# Editing a minibinder against a ProQ/FINO family protein

The binder covered a mostly helical surface of a ProQ/FINO family protein from Thiothrix, where aliphatic and aromatic side chains lay alongside a few polar and charged groups. All structures and outcomes described here were computed, and none was measured.

Target sequence: MNGFNVWLNFQPLALGIDKDLFKLVNDEQFPGGSKKVVQKVLKMHTRHGRYLAALVQGGERYQLEGVINGVVSEPERLWAAEKIKARQ

Starting binder: SKKYKKFIEIMLHIFKATAKHLKSGKRKKRVEALVNELESLVKNGKETPKSVDKLFMEMADIIEKD

Co-folded model of the target and the binder:
Amino acid sequence: MNGFNVWLNFQPLALGIDKDLFKLVNDEQFPGGSKKVVQKVLKMHTRHGRYLAALVQGGERYQLEGVINGVVSEPERLWAAEKIKARQ
Amino acid sequence: SKKYKKFIEIMLHIFKATAKHLKSGKRKKRVEALVNELESLVKNGKETPKSVDKLFMEMADIIEKD
């Protein structure tokens, strides 16, 4: 899967994807708000109903470039199902 | 730098994906205008961390209100 489609299709993200984005901004050269921006955007994306539905479905987790890295665990599938139920 | 341009590209992909599902046509148009402004800055080599962060935060604030 390519990196753009990971986001477009709300695929489960690899653990540590925030750190992968942080590496691209290089804190020593771009101090300040860019980490806050990353954290806010990831929070918005991963709280989206389509993302929670993808977690319930389970399966592979994807890195920035679309490389598979990890799987959605059963506890996380159950957590996501509870989150969707609570919103209804 | 090349890493920073990749960062901007990925963040724009996230915002474009999220904006596809905005319910408000006005908010969708506002986000698209900000995307265009940021893309123009990058095309002209005028992007700075301050200007890029500001534009991304503006987009995020609009999306949160939907």

The 66-residue binder used two helices. Helix 1 laid F7, I10, M11, I14 and F15 across a hydrophobic patch that included target W7, L24, V38, V41 and M44. Helix 3 ran along target S34, V37 and K40.

## Trial 1: F15M

F15M, in helix 1, was superior by the score and was carried forward. Methionine lay against target V41 and M44, just as phenylalanine had. With the partners unchanged, a flexible chain may simply have fitted this hydrophobic spot better than a rigid ring.

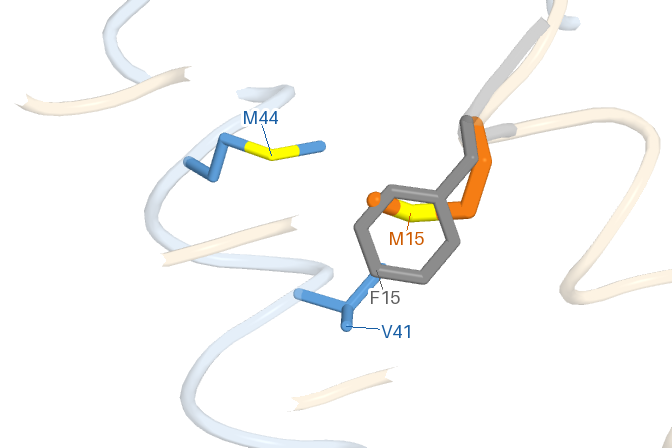
F15M beside target V41 and M44, with the old side chain gray, the new one orange and target residues blue. These views use one predicted model apiece and draw its polar contacts as dashes; the discussion ignores those that don't recur across predictions.

## Trial 2: K3R

K3R, early in helix 1, left the score about level and was not kept. Arginine preserved lysine's contact with target L24 and added a salt bridge to target D27. Such pairs compete with water, which may explain the lack of benefit.

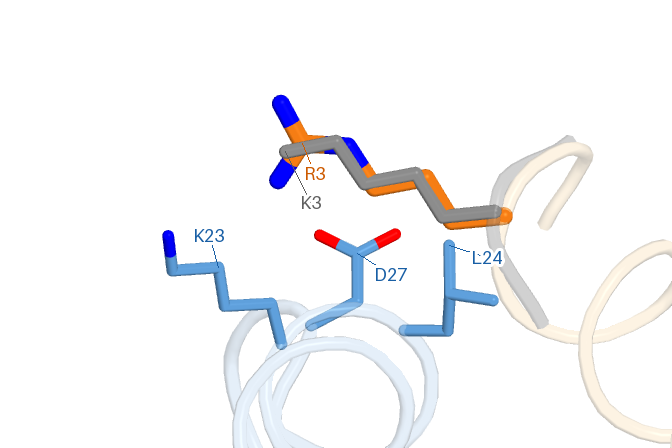
K3R near target K23, L24 and D27.

## Trial 3: D53I and A60N

Together, the helix 3 edits D53I and A60N were predicted to be harmful and were dropped. Aspartate had hydrogen-bonded to target S34, whereas isoleucine made only nonpolar contacts, with target F30 and V37. Binder position 60 moved from target K40 to M44. The whole binder shifted, and its I10 lost target L21 and L64. Neither edit could be blamed separately.

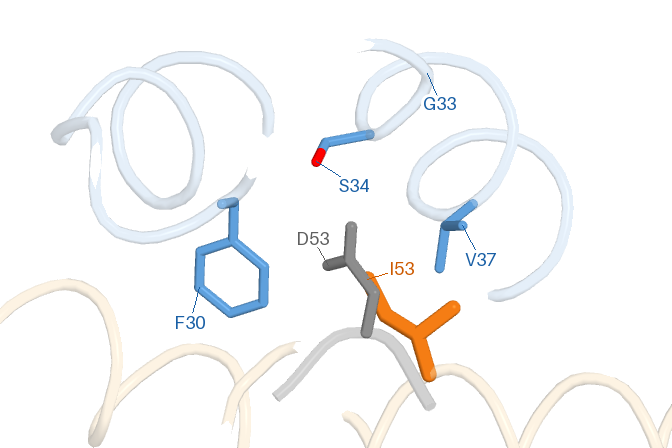
D53I among target F30, G33, S34 and V37.

## Trial 4: T18I

The model rated T18I, in helix 1, harmless but no improvement, so threonine stayed. Isoleucine retained the contact with target M44 and also reached target H45. Extra nonpolar bulk here apparently offered little.

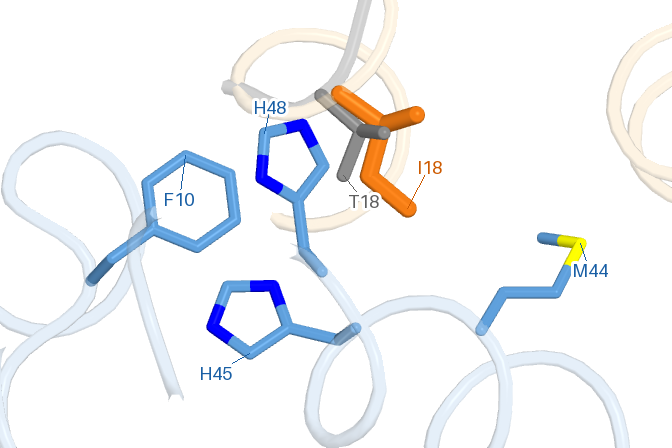
T18I with target F10, M44, H45 and H48.

## Trial 5: M57G and I63A

With M57G and I63A in helix 3, the design was about as likely to bind, by the model, and neither edit was retained. Glycine gave up most of methionine's contact with target V37 and K40, while alanine still reached target M44. Binder E64 also lost its salt bridge to target K40. Tolerance of these losses suggested that neither large side chain was essential.

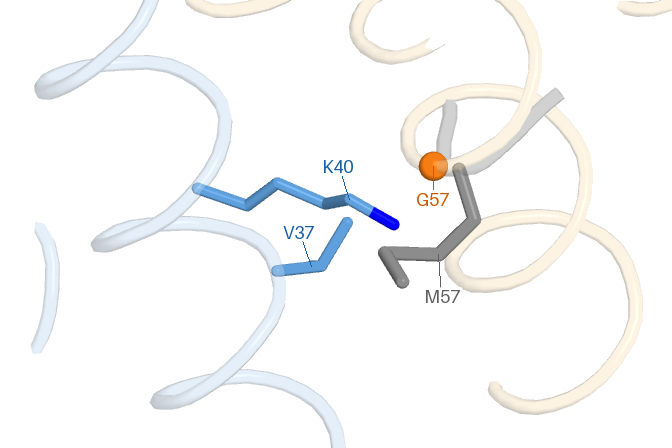
M57G opposite target V37 and K40.

## Trial 6: T18E and E64D

T18E and E64D roughly tied with the best design so far and were set aside. In helix 1, glutamate kept threonine's contact with target M44, reached target F10 and hydrogen-bonded to target H45. In helix 3, the shorter aspartate lost the salt bridge to target K40. A gain and a loss may have cancelled, or both may have been unimportant.

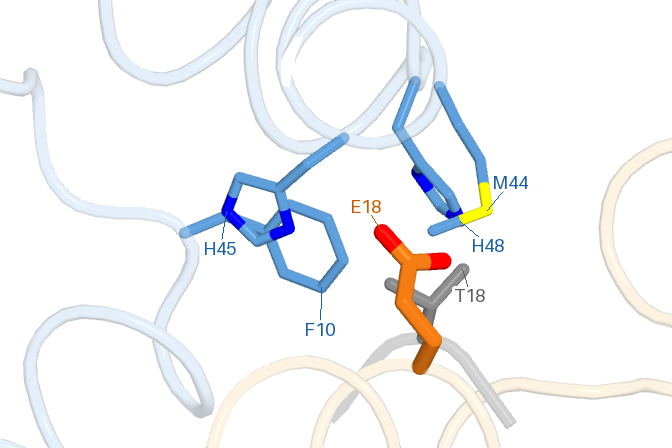
T18E beside target F10, M44, H45 and H48.

## Trial 7: M11H and F56L

The combination of M11H and F56L was far inferior by the score and was rejected. In helix 1, methionine had nestled among target V37, V38 and V41, but histidine only grazed V37. In helix 3, leucine preserved phenylalanine's contact with that same valine. The binder shifted, and its F7 lost target L24 and V38. A polar ring facing a cluster of valines was the likelier cause, although the edits were not tested apart.

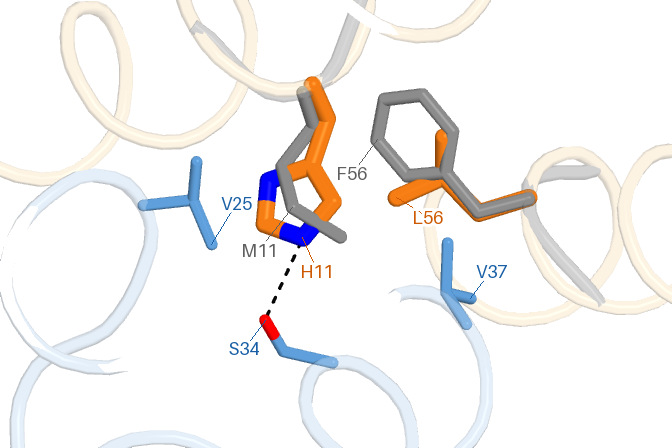
M11H and F56L near target V25, S34 and V37, with the old binder overlaid on the new pose.

## Trial 8: F7I and P49Y

F7I with P49Y made binding less likely, by the model, and the pair was discarded. In helix 1, isoleucine kept target L24 and V38 but exchanged V25 for L21. In helix 3, tyrosine reached target F30 and P31, where proline had made no consistent contact. The smaller isoleucine may have filled its site less well, or the tyrosine may have been awkward to accommodate.

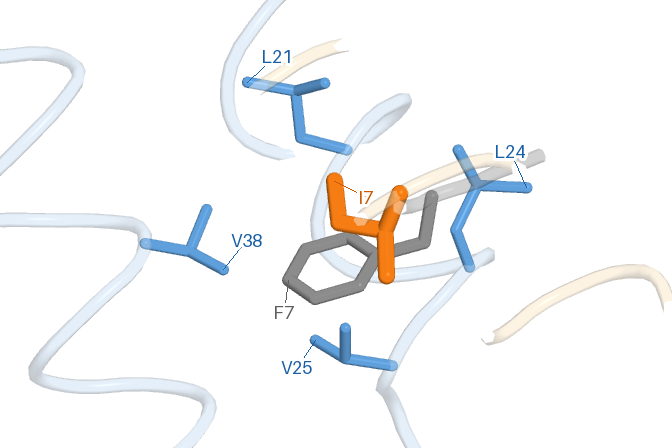
F7I among target L21, L24, V25 and V38.

## Trial 9: D53N

D53N, in helix 3, was predicted to be harmless, with no gain to carry forward. Asparagine still rested against target S34 and V37 and hydrogen-bonded to the serine, though no longer to its backbone. Neither that backbone bond nor the negative charge seemed necessary.

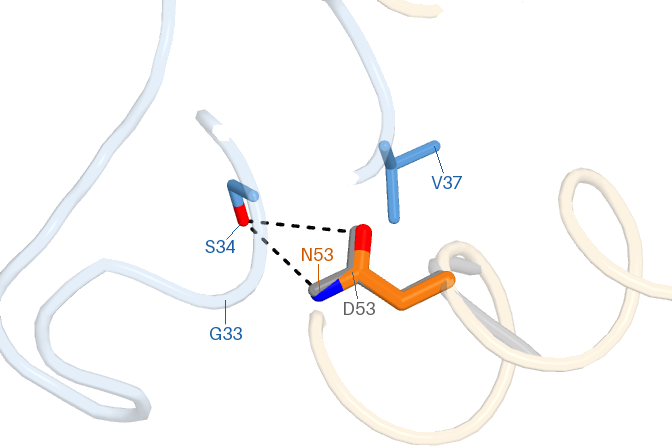
D53N next to target G33, S34 and V37.

## Trial 10: K3P and T18N

The helix 1 edits K3P and T18N were predicted to be helpful and joined F15M in the best design so far. Proline touched target L24, as lysine had. Asparagine kept target M44 and added contact with target F10 and a hydrogen bond to target H45.

Glutamate had made similar contacts in trial 6 without a net gain, so the hydrogen bond was an incomplete explanation. A neutral amide may have suited the site better, or proline, often tolerated in a first helical turn, may have steadied the helix start.

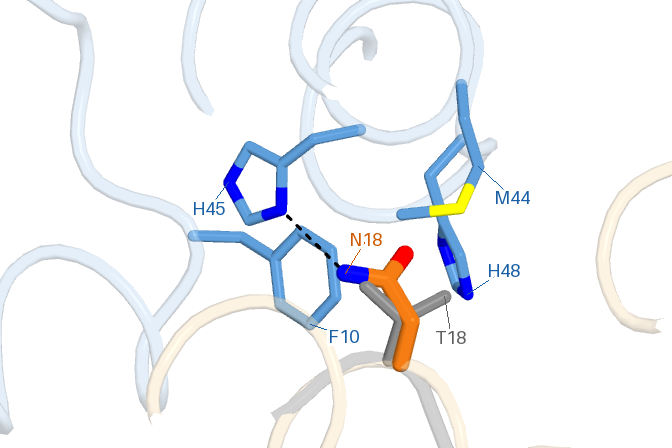
T18N facing target F10, M44, H45 and H48.

## Trial 11: D53S

D53S made little difference to the score and was not adopted. Serine lost aspartate's hydrogen bonds to target S34 and only brushed target V37. Those bonds therefore appeared dispensable, and their loss was probably not enough to explain trial 3.

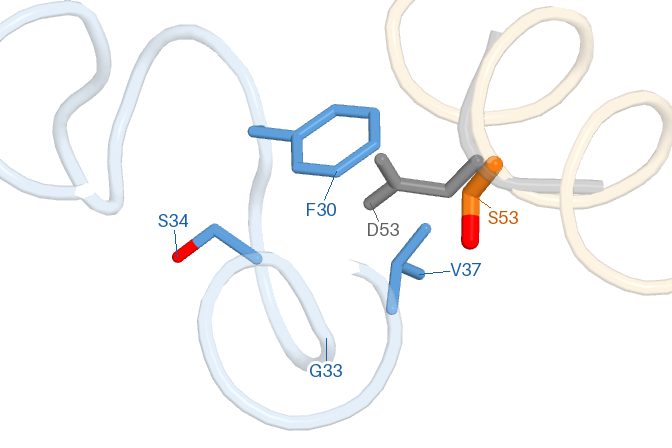
D53S near target F30, G33, S34 and V37.

## Trial 12: N18E and A60G

After N18E and A60G, the design was far less likely to bind, by the model, and both edits were dropped. Glutamate hydrogen-bonded to target W7 and H45 but lost asparagine's packing against target F10 and M44. Glycine kept little of alanine's contact with target K40. A charge beside nonpolar groups may have been costly, and glycine may have loosened helix 3. Glutamate had been tolerated in trial 6, which cautioned against blaming it alone.

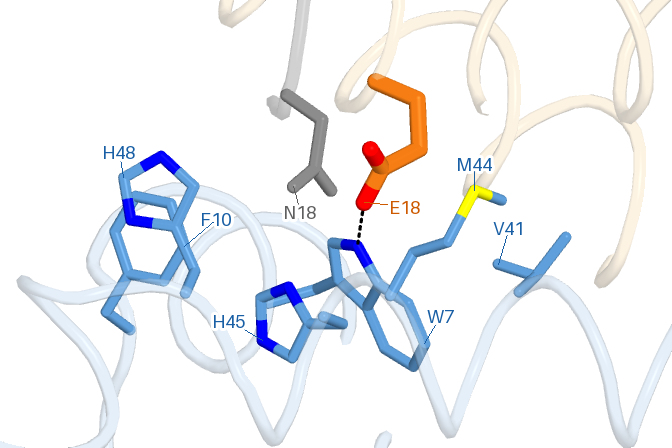
N18E with target W7, F10, V41, M44, H45 and H48.

## Trial 13: M57D and I63L

M57D and I63L, in helix 3, were neither superior nor inferior by the score and were not kept. Aspartate lost target V37 but formed a salt bridge to target K40, while binder E64 lost its own. Leucine replaced isoleucine against target M44. One acidic partner for the lysine may have substituted for another.

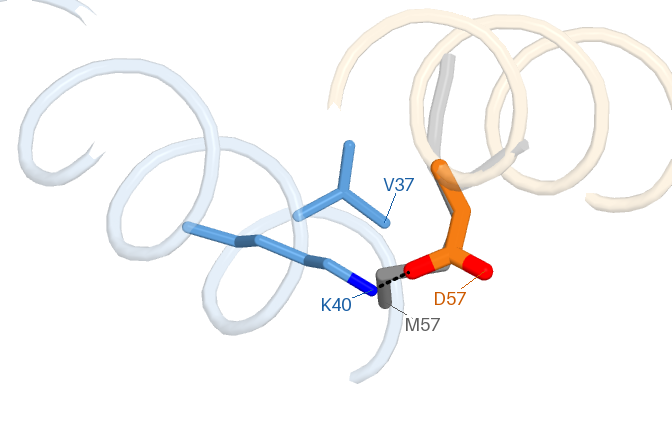
M57D beside target V37 and K40.

## Trial 14: A17E and A60V

The model judged A17E with A60V harmful, so both alanines stayed. In helix 1, glutamate extended the contact with target W7 to L8 and F10. In helix 3, valine met target V41 and M44 instead of K40, and binder E64 lost its salt bridge. Charge on a hydrophobic patch or crowding at binder position 60 could have outweighed the added contacts.

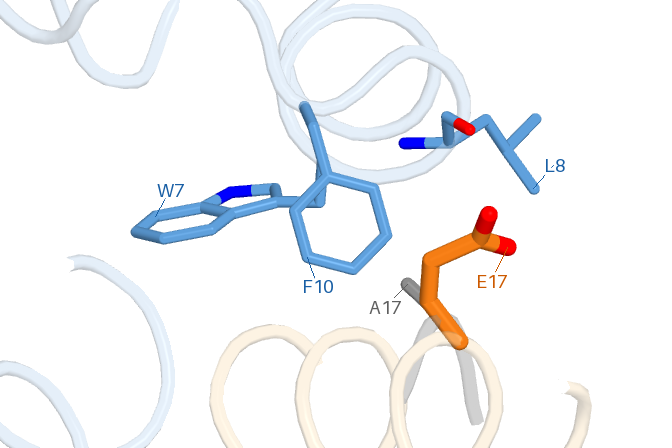
A17E against target W7, L8 and F10.

## Trial 15: M57Y

M57Y left the predicted likelihood of binding about the same, and methionine remained. Tyrosine covered the same target residues, V37 and K40. Alongside the glycine and aspartate results, this suggested a permissive position on helix 3.

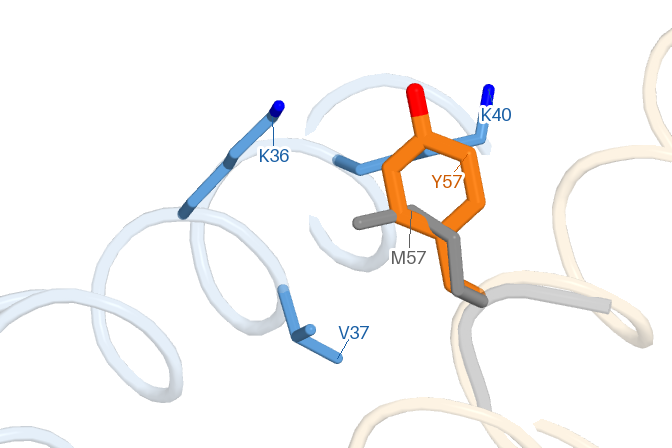
M57Y near target K36, V37 and K40.

## Trial 16: Y4F and E64L

Y4F and E64L were predicted to be harmless but brought no advance and were left out. In helix 1, tyrosine had rested on target V25, whereas phenylalanine only skimmed target L24. In helix 3, leucine lay against target K40 and M44 without glutamate's salt bridge, which again appeared optional.

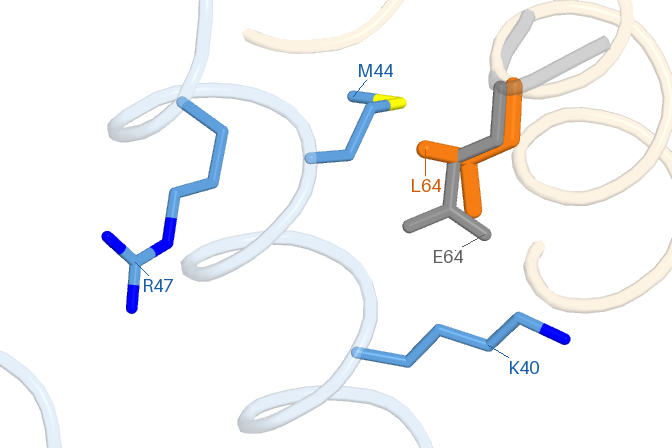
E64L with target K40, M44 and R47.

## What the predictions favored

The overall best design carried K3P, F15M and T18N and was far superior to the starting binder by the score. Its interface was predicted with confidence.

Final binder: SKPYKKFIEIMLHIMKANAKHLKSGKRKKRVEALVNELESLVKNGKETPKSVDKLFMEMADIIEKD

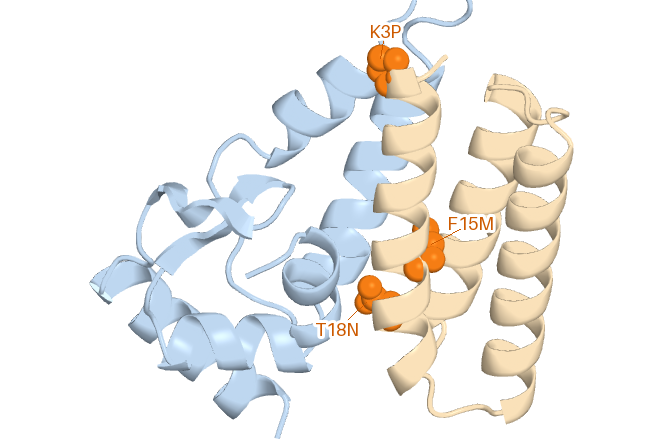
The final complex, with the target pale blue, the binder pale orange and the side chains changed by K3P, F15M and T18N as orange spheres.

The predictions favored a hydrophobic face on helix 1, with binder F7, I10, M11 and I14 covering the target's nonpolar patch and methionine preferred to phenylalanine at position 15. Further along, binder N18 and H21 offered hydrogen bonds to target H45 and R50, although N18 shared its credit with P3. On helix 3, binder positions 53, 57, 63 and 64 accepted varied side chains, and the polar contacts altered there seemed to matter little.

The changes to avoid were inferred from paired edits: histidine at binder position 11, a smaller side chain at 7, a charge at 17, and replacement of A60, which accompanied a worse result each time. By the model, this target favored well-fitted nonpolar side chains at the center, neutral polar groups near its H45 and R50, and a small, helix-forming alanine beside its K40.